# A Nanobody on the Helical Face of an MmcQ/YjbR Family Protein

A proline is the landmark of this site. It sits in a helix, with acidic residues on either side of it along the chain and greasy side chains from a second helical stretch close by. The target is an MmcQ/YjbR family DNA-binding protein from Bacteroidota, and the binder is a nanobody, numbered sequentially along its chain. Everything below, structures and outcomes alike, comes from a structural model: the effects are plausible predictions that no experiment has checked.

Target sequence: MEEQYFNEIRKRFCSNATEIEEGKMMSFEAIKYKRKVFAFFTGNKKMVFKLGKEFNPDTQDFDINVFNPYVKRAPFNGWFEVPYSAKEYWPTLTEKSLSLLKSEM

Starting nanobody: QVQLVESGGGLVQAGGSLRLSCAASGRTFSTIAMGWFRQAPGKEREFVAAILGVAGFTYYADSVKGRFTISRDNAKNTVYLQMNSLKPEDTAVYYCAASNSVTSPYRNSKDYAYWGQGTQVTVSS

Structure prediction before any mutation:
Amino acid sequence: MEEQYFNEIRKRFCSNATEIEEGKMMSFEAIKYKRKVFAFFTGNKKMVFKLGKEFNPDTQDFDINVFNPYVKRAPFNGWFEVPYSAKEYWPTLTEKSLSLLKSEM
Amino acid sequence: QVQLVESGGGLVQAGGSLRLSCAASGRTFSTIAMGWFRQAPGKEREFVAAILGVAGFTYYADSVKGRFTISRDNAKNTVYLQMNSLKPEDTAVYYCAASNSVTSPYRNSKDYAYWGQGTQVTVSS
Repeated sequence: MEEQYFNEIRKRFCSNATEIEEGKMMSFEAIKYKRKVFAFFTGNKKMVFKLGKEFNPDTQDFDINVFNPYVKRAPFNGWFEVPYSAKEYWPTLTEKSLSLLKSEM
Repeated sequence: QVQLVESGGGLVQAGGSLRLSCAASGRTFSTIAMGWFRQAPGKEREFVAAILGVAGFTYYADSVKGRFTISRDNAKNTVYLQMNSLKPEDTAVYYCAASNSVTSPYRNSKDYAYWGQGTQVTVSS
């Protein structure tokens, strides 16, 4: 259950830090830190993470790809989607994207 | 600067239980991932368990799922490994490790910057 697992992850992160909140990224349910989105859940039932422009998905040993919601446009730089088949990485990537966001602020 | 000190190892009969502790000092660990690895003689160090810093998600090697439980007490800066239903193949030196960031996959020993000295666990048949 893709959405249920995303909701569990979001709930745990929000419960463990006051500065982490639910939110929206476009129309998608998202996780925010100090009002900035770092992860969200798409209609394609995948999680998407802000991992930065230097992150290389080709060096990973699990299914992760550049997030591109538009067929005719360039993908979102620094955002990567991960399917439910790789859901064991969803919590660690949520922490990674949060940590990267904290280091930028 | 992080220092990790393991305790709780020893000799135990197969089917028995042990609880390992890893006390951390220096920095607060509420946001740092912690893990347990083990190394048997003549083998490479292998992942056992990890716990995330922020959300408390846990991960286990398949060989220990259902038998081992990782937990942490952030007030004491301590992580625990409860090992039940021990088998002779669990015999190893067990190492506590801490990530130098919360962003790494926690299965790979290369992602951990801080390591304890290890504690011996010996399971007799």

The proline is Pro91 of the target, flanked by Glu88 and Glu95. In the starting model, three binder residues from CDR2 packed against it: Leu52, Phe57 and Tyr59. Val54 and Ala55 of the same loop reached the target's Phe13, while CDR3 contributed Val102, Thr103, Tyr106 and a salt bridge from Arg107 to Glu88. Each mutant below was compared with the parent, meaning the best design up to that point.

## Y59I and S104R

The first mutant paired Y59I in CDR2 with S104R in CDR3, and it was expected to be a weaker binder than the parent. Tyr59 had packed on the target's Pro91 and Thr92 and hydrogen-bonded to the backbone of Glu88; Ser104 had only grazed Thr92. The model could not place either new side chain reliably. Isoleucine cannot make tyrosine's side-chain hydrogen bond, which may have contributed, but the two mutations were not separated.

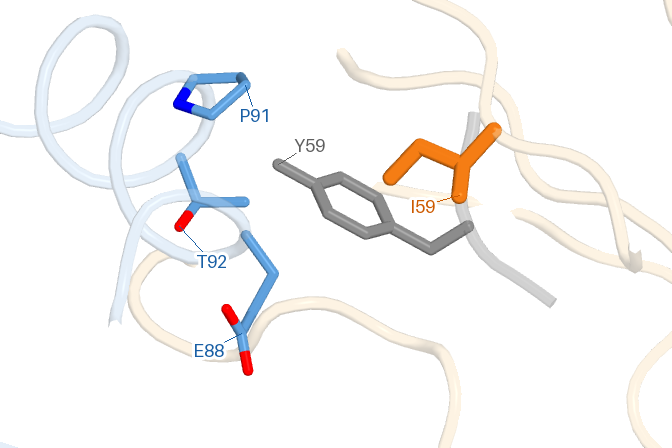
Close-up of Y59I, with the old side chain in gray, the new one in orange and the target's Glu88, Pro91 and Thr92 in blue. Each close-up shows one of several predicted models, with close polar atoms joined by dashes; the description keeps to bonds found in a majority of the models.

## L52A and S104A

Next came L52A in CDR2 together with S104A in CDR3, a combination predicted to destabilize the complex. The parent's Leu52 had packed on the target's Pro91, Thr92 and Glu95, whereas Ser104 had little contact to lose. Neither alanine received a dependable position. A likely reason is size: alanine is too small to replace leucine's greasy surface.

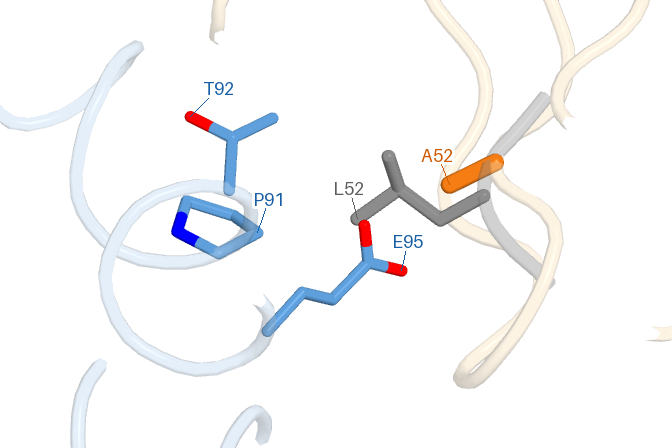
Close-up of L52A beside the target's Pro91, Thr92 and Glu95.

## F57L and T103S

F57L in CDR2 and T103S in CDR3 were made together, and the pair was computed to be highly unfavorable. In the parent, Phe57 had lain against the target's Ile9, Arg12 and Pro91, and Thr103 against Lys96. The mutant's contacts could not be read with confidence. Leucine is greasy but lacks an aromatic ring, so lost aromatic contact may be part of the answer; the share owed to T103S is unknown.

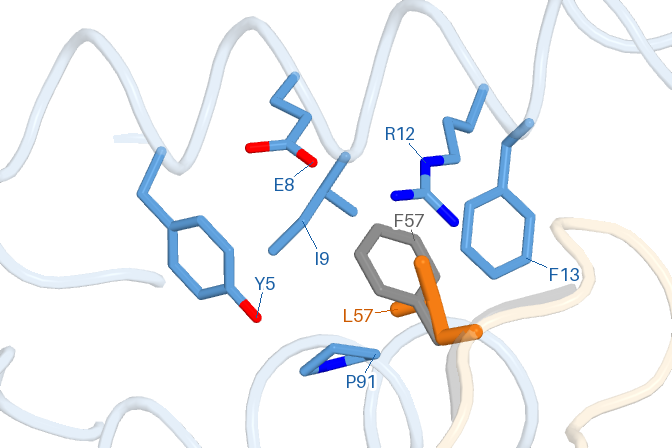
Close-up of F57L, with the variant laid onto the earlier design's pose, near the target's Ile9, Arg12 and Pro91.

## L52P and V54Y

This mutant changed two nearby CDR2 residues, L52P and V54Y, and was expected to be a much weaker binder. Leu52 had covered the target's Pro91, Thr92 and Glu95. Val54 had packed on Phe13, Glu95 and Leu98, while its backbone hydrogen-bonded to Asn16 and Glu95. No trustworthy placement emerged for either replacement. Tyrosine is far bulkier than valine and may not have fitted there, though L52P could equally have done the damage.

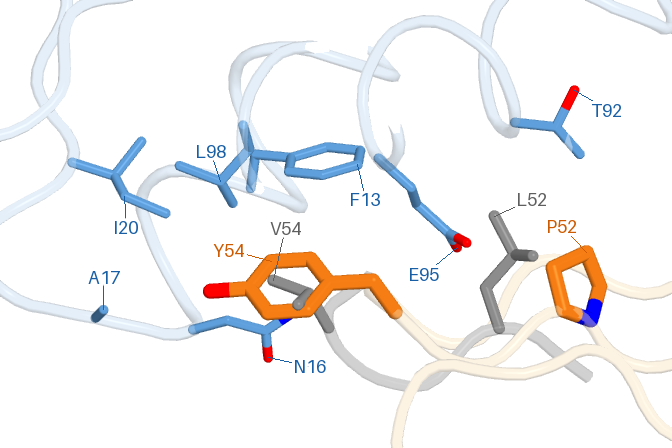
Close-up of V54Y and L52P around the target's Phe13, Asn16, Glu95 and Leu98.

## G53S

A single CDR2 mutation, G53S, was predicted to stabilize the complex, and this mutant became the parent. The backbone of residue 53 hydrogen-bonded to the target's Glu95 both before and after. Elsewhere, binder Ile32 now packed on Glu95 and Lys96, and the backbone of Ala55 gained a hydrogen bond to Asn16. In exchange, Ala55 lost its packing on Arg12, and Tyr59 lost its contacts with Glu88 and Pro91. The new Ile32 packing may have helped, but the contacts do not show how serine brought it about.

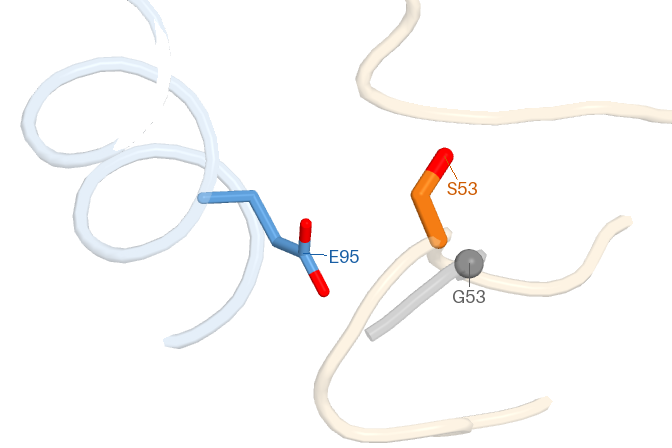
Close-up of G53S beside the target's Glu95.

## L52F and T103Y

With Ser53 in place, L52F in CDR2 was combined with T103Y in CDR3, and the mutant was computed to be highly unfavorable. Phe52 kept its packing on the target's Thr92 and Glu95 but lost Pro91. Tyr103 packed on Phe55 and Lys96, where Thr103 had only brushed Gln60. Ala55 also gained a backbone hydrogen bond to Arg12. On contacts alone, so large a setback is unexplained.

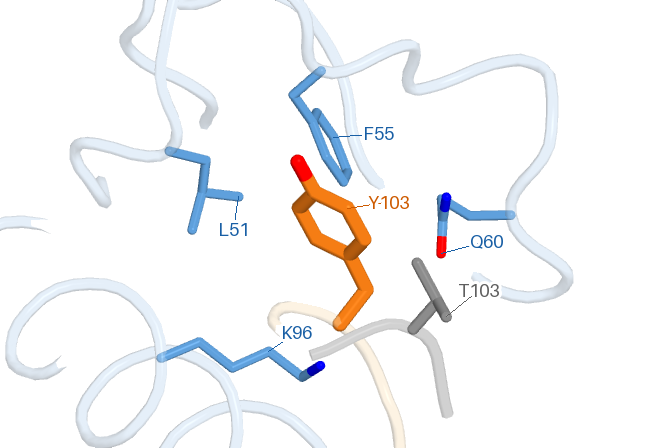
Close-up of T103Y, with the old binder laid onto the new pose, near the target's Phe55, Gln60 and Lys96.

## S53Y and V102D

S53Y in CDR2 and V102D in CDR3 left predicted binding essentially unchanged, so the parent stayed as it was. Tyr53 kept the backbone hydrogen bond to the target's Glu95. Val102 had packed on Phe55 and Lys96, but Asp102 scarcely met Lys96. Around them, Tyr59 regained its hydrogen bond to the backbone of Glu88, while Leu52 lost its packing on Glu95. Gains and losses may have offset each other, and the pair cannot say whether either mutation was neutral alone.

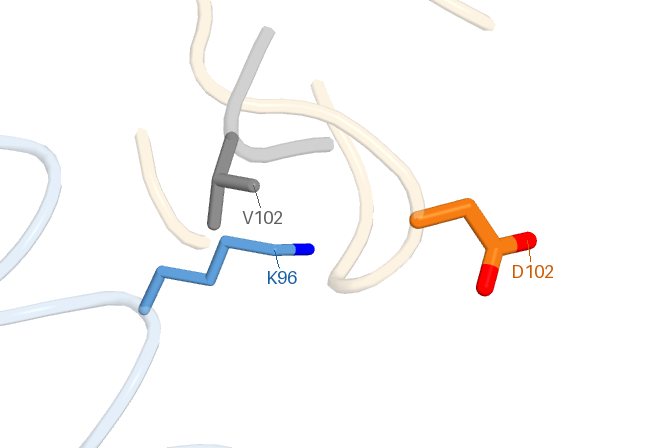
Close-up of V102D, with the old binder laid onto the new pose, beside the target's Lys96.

## F57Y and S101N

F57Y in CDR2, made with S101N in CDR3, was expected to give a stronger binder, and both mutations were carried forward. Tyr57 kept its packing on the target's Ile9, Arg12 and Pro91, gave up Tyr5, and added a hydrogen bond to Glu8. Asn101 hydrogen-bonded to Lys96, where Ser101 had made no lasting contact. The added polar contacts may have helped, but the credit cannot be divided.

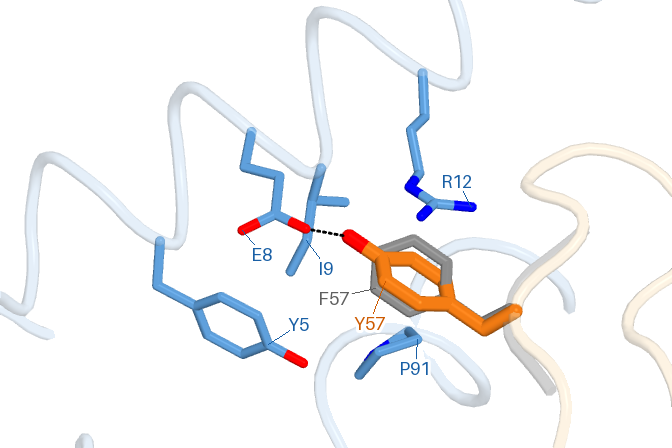
Close-up of F57Y among the target's Tyr5, Glu8, Ile9, Arg12 and Pro91.

## S104V

S104V, alone in CDR3, was computed to be favorable and became part of the parent. Ser104 had only skimmed the target's Tyr89; Val104 packed on both Glu88 and Tyr89, and binder Tyr106 gained a hydrogen bond to Thr92. The likely reason is that valine offers more greasy surface than serine.

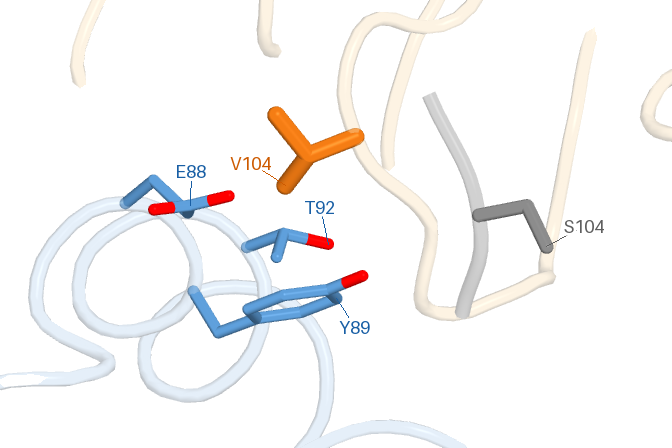
Close-up of S104V, with the old binder laid onto the new pose, near the target's Glu88, Tyr89 and Thr92.

## L52Q and Y57R

Two CDR2 mutations, L52Q and Y57R, were together predicted to destabilize the complex strongly. Leu52 had packed on the target's Pro91 and Glu95. Tyr57 had hydrogen-bonded to Glu8 and Arg12 while packing on Ile9, Arg12 and Pro91. Neither new side chain could be located with any certainty. An arginine so near the target's Arg12 may have met like charge, but L52Q may also have contributed.

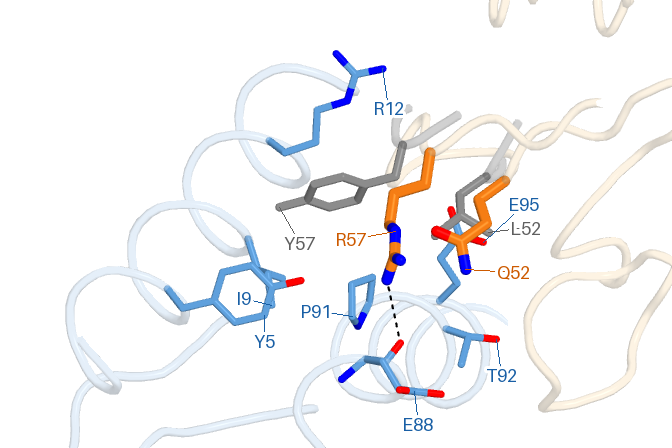
Close-up of Y57R and L52Q around the target's Arg12, Pro91 and Glu95.

## Y57F and V102T

Y57F restored the original phenylalanine in CDR2, while V102T altered CDR3; the mutant was expected to be a stronger binder and became the parent. Phe57 held its packing on the target's Ile9, Arg12 and Pro91 but lost tyrosine's hydrogen bonds to Glu8 and Arg12. Val102 had packed on Phe62, Leu93 and Lys96, and Thr102 made only slight contact with Lys96. Leu52 gained Thr92, Val54 gained Leu98, and Tyr59 again hydrogen-bonded to the backbone of Glu88. Those gains may outweigh the losses, although the contacts do not settle it.

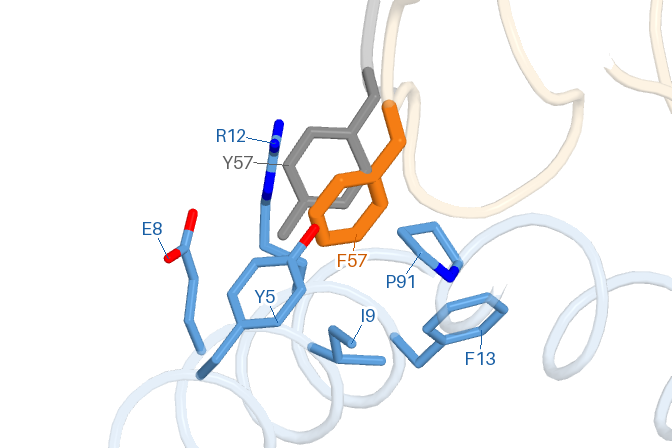
Close-up of Y57F near the target's Glu8, Ile9, Arg12 and Pro91.

## I32D

In CDR1, I32D was computed to be unfavorable. Ile32 had packed on the target's Glu95 and Lys96, and Asp32 held no stable contact with the target. Repulsion between the new negative charge and Glu95 is a plausible reason, and evidently nearby Lys96 did not make up for it.

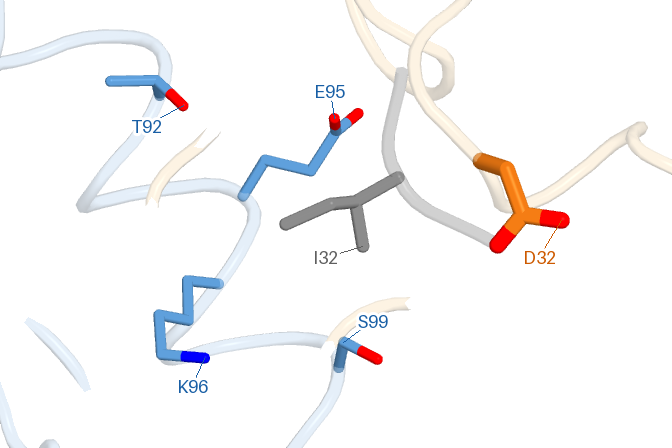
Close-up of I32D beside the target's Glu95, Lys96 and Ser99.

## Y106L

Y106L in CDR3 made almost no difference to predicted stability, and the parent was kept. Tyrosine and leucine alike packed on the target's Glu88 and Tyr89. The mutant also showed a salt bridge from binder Arg107 to Glu88. Greasy bulk, rather than an aromatic ring, seems to be enough here.

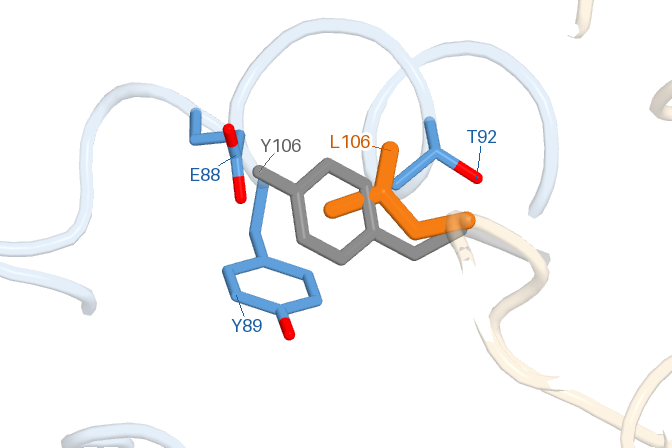
Close-up of Y106L against the target's Glu88, Tyr89 and Thr92.

## S53R and F57R

S53R and F57R placed two arginines in CDR2, and the mutant was expected to be a far weaker binder. Ser53 had hydrogen-bonded to the target's Glu95, and Phe57 had packed on Ile9, Arg12 and Pro91. The model gave no clear position for either arginine. At residue 57, positive charge close to Arg12 may again have been costly; the effect of S53R alone remains open.

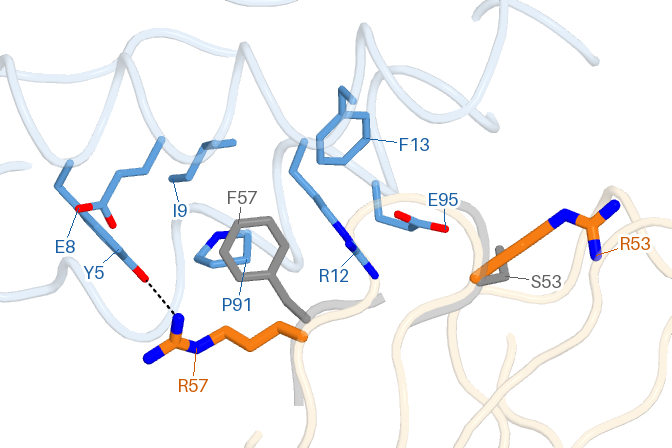
Close-up of F57R and S53R near the target's Arg12, Pro91 and Glu95.

## L52F

Made alone this time, L52F was predicted to destabilize the complex. Phe52 packed on the same target residues as Leu52: Pro91, Thr92 and Glu95. The one recorded loss was the packing of binder Asn101 on Leu100. Phenylalanine's larger size may have strained a close fit, but the contacts do not prove it.

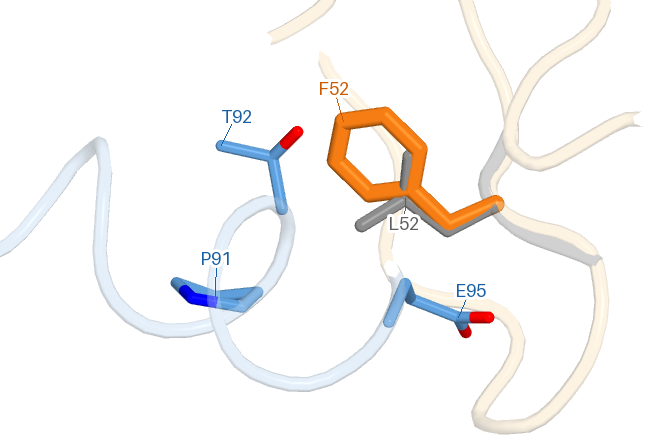
Close-up of L52F against the target's Pro91, Thr92 and Glu95.

## I32D and V54E

I32D returned, now joined by V54E in CDR2, and the double mutant was computed to be highly unfavorable. Glu54 kept valine's packing on the target's Phe13, Glu95 and Leu98, and even added a hydrogen bond to Asn16 and a salt bridge with Lys102. Asp32 hardly touched Glu95. Since I32D alone had cost less, V54E probably added to the harm, perhaps because it set a charge among greasy residues and beside Glu95.

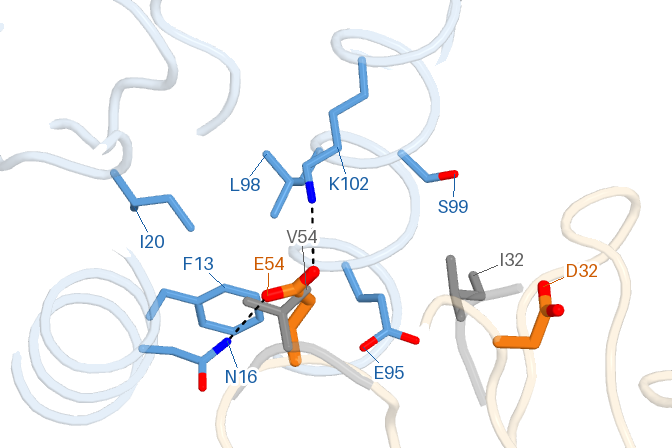
Close-up of V54E and I32D around the target's Phe13, Asn16, Glu95 and Lys102.

## Y59R

Y59R in CDR2 was expected to be a weaker binder. Arg59 preserved hydrogen bonds to the backbone of the target's Glu88 and to Thr92, but tyrosine's packing on Thr92 was gone. That lost packing is the likeliest reason, and it suggests that hydrogen bonds alone do not satisfy this position.

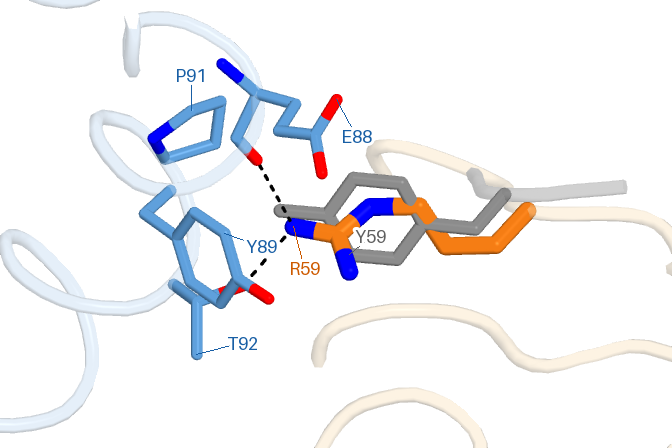
Close-up of Y59R near the target's Glu88, Pro91 and Thr92.

## F57Q

F57Q, also in CDR2, was computed to be unfavorable. Phe57 had packed on the target's Ile9, Arg12 and Pro91, while Gln57 retained only Pro91. A polar side chain without a ring probably covers this greasy patch less well.

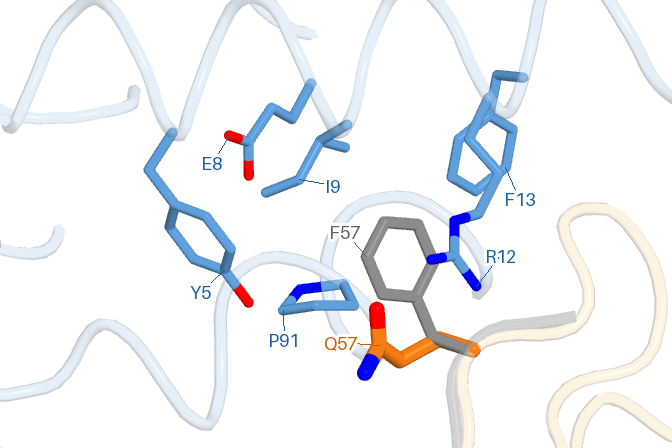
Close-up of F57Q among the target's Ile9, Arg12 and Pro91.

## The final design

The best design was therefore the parent formed at Y57F and V102T. It differs from the starting nanobody by G53S, S101N, V102T and S104V, with Phe57 back in its original state, and it is predicted to be a far stronger binder than the start. The model placed its interface with confidence.

Final nanobody: QVQLVESGGGLVQAGGSLRLSCAASGRTFSTIAMGWFRQAPGKEREFVAAILSVAGFTYYADSVKGRFTISRDNAKNTVYLQMNSLKPEDTAVYYCAASNNTTVPYRNSKDYAYWGQGTQVTVSS

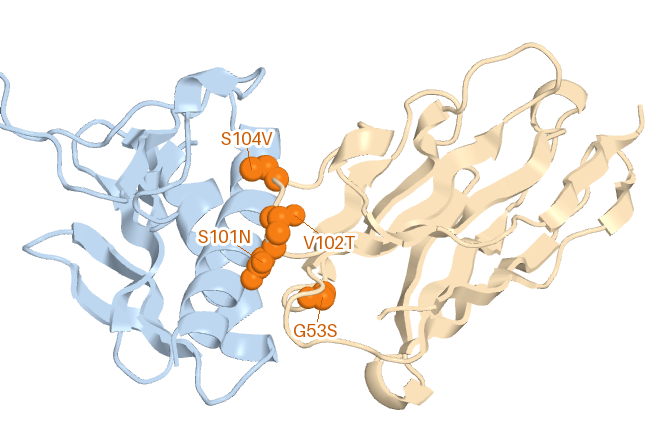
The whole final complex, with the target in pale blue, the binder in pale orange and the side chains that differ from the start as orange spheres.

## What this target wants from a binder

The predictions favor a greasy CDR2 centered on the target's Pro91. Position 57 calls for an aromatic side chain: phenylalanine and tyrosine both appeared in improved designs, glutamine alone was unfavorable, and leucine and arginine appeared only in mutants that fared far worse. Position 52 favors leucine. Phenylalanine alone was worse, and alanine, proline and glutamine all failed in company. Tyrosine suits position 59, where it can both pack and hydrogen-bond.

Valine at 54 and isoleucine at 32 are favored beside Glu95, and acidic replacements there look costly, though V54E was never tried alone. At 53, serine improved on glycine, and tyrosine was tolerated in a pair.

In CDR3, valine at 104 beat serine outright, and position 106 accepts tyrosine or leucine. Asparagine at 101 and threonine at 102 arrived in improved pairs, so their own worth is uncertain, as is the best choice at 103.

Above all, the predictions advise against trading greasy contact at the center for charge, even when a new salt bridge or hydrogen bond seems to pay for it.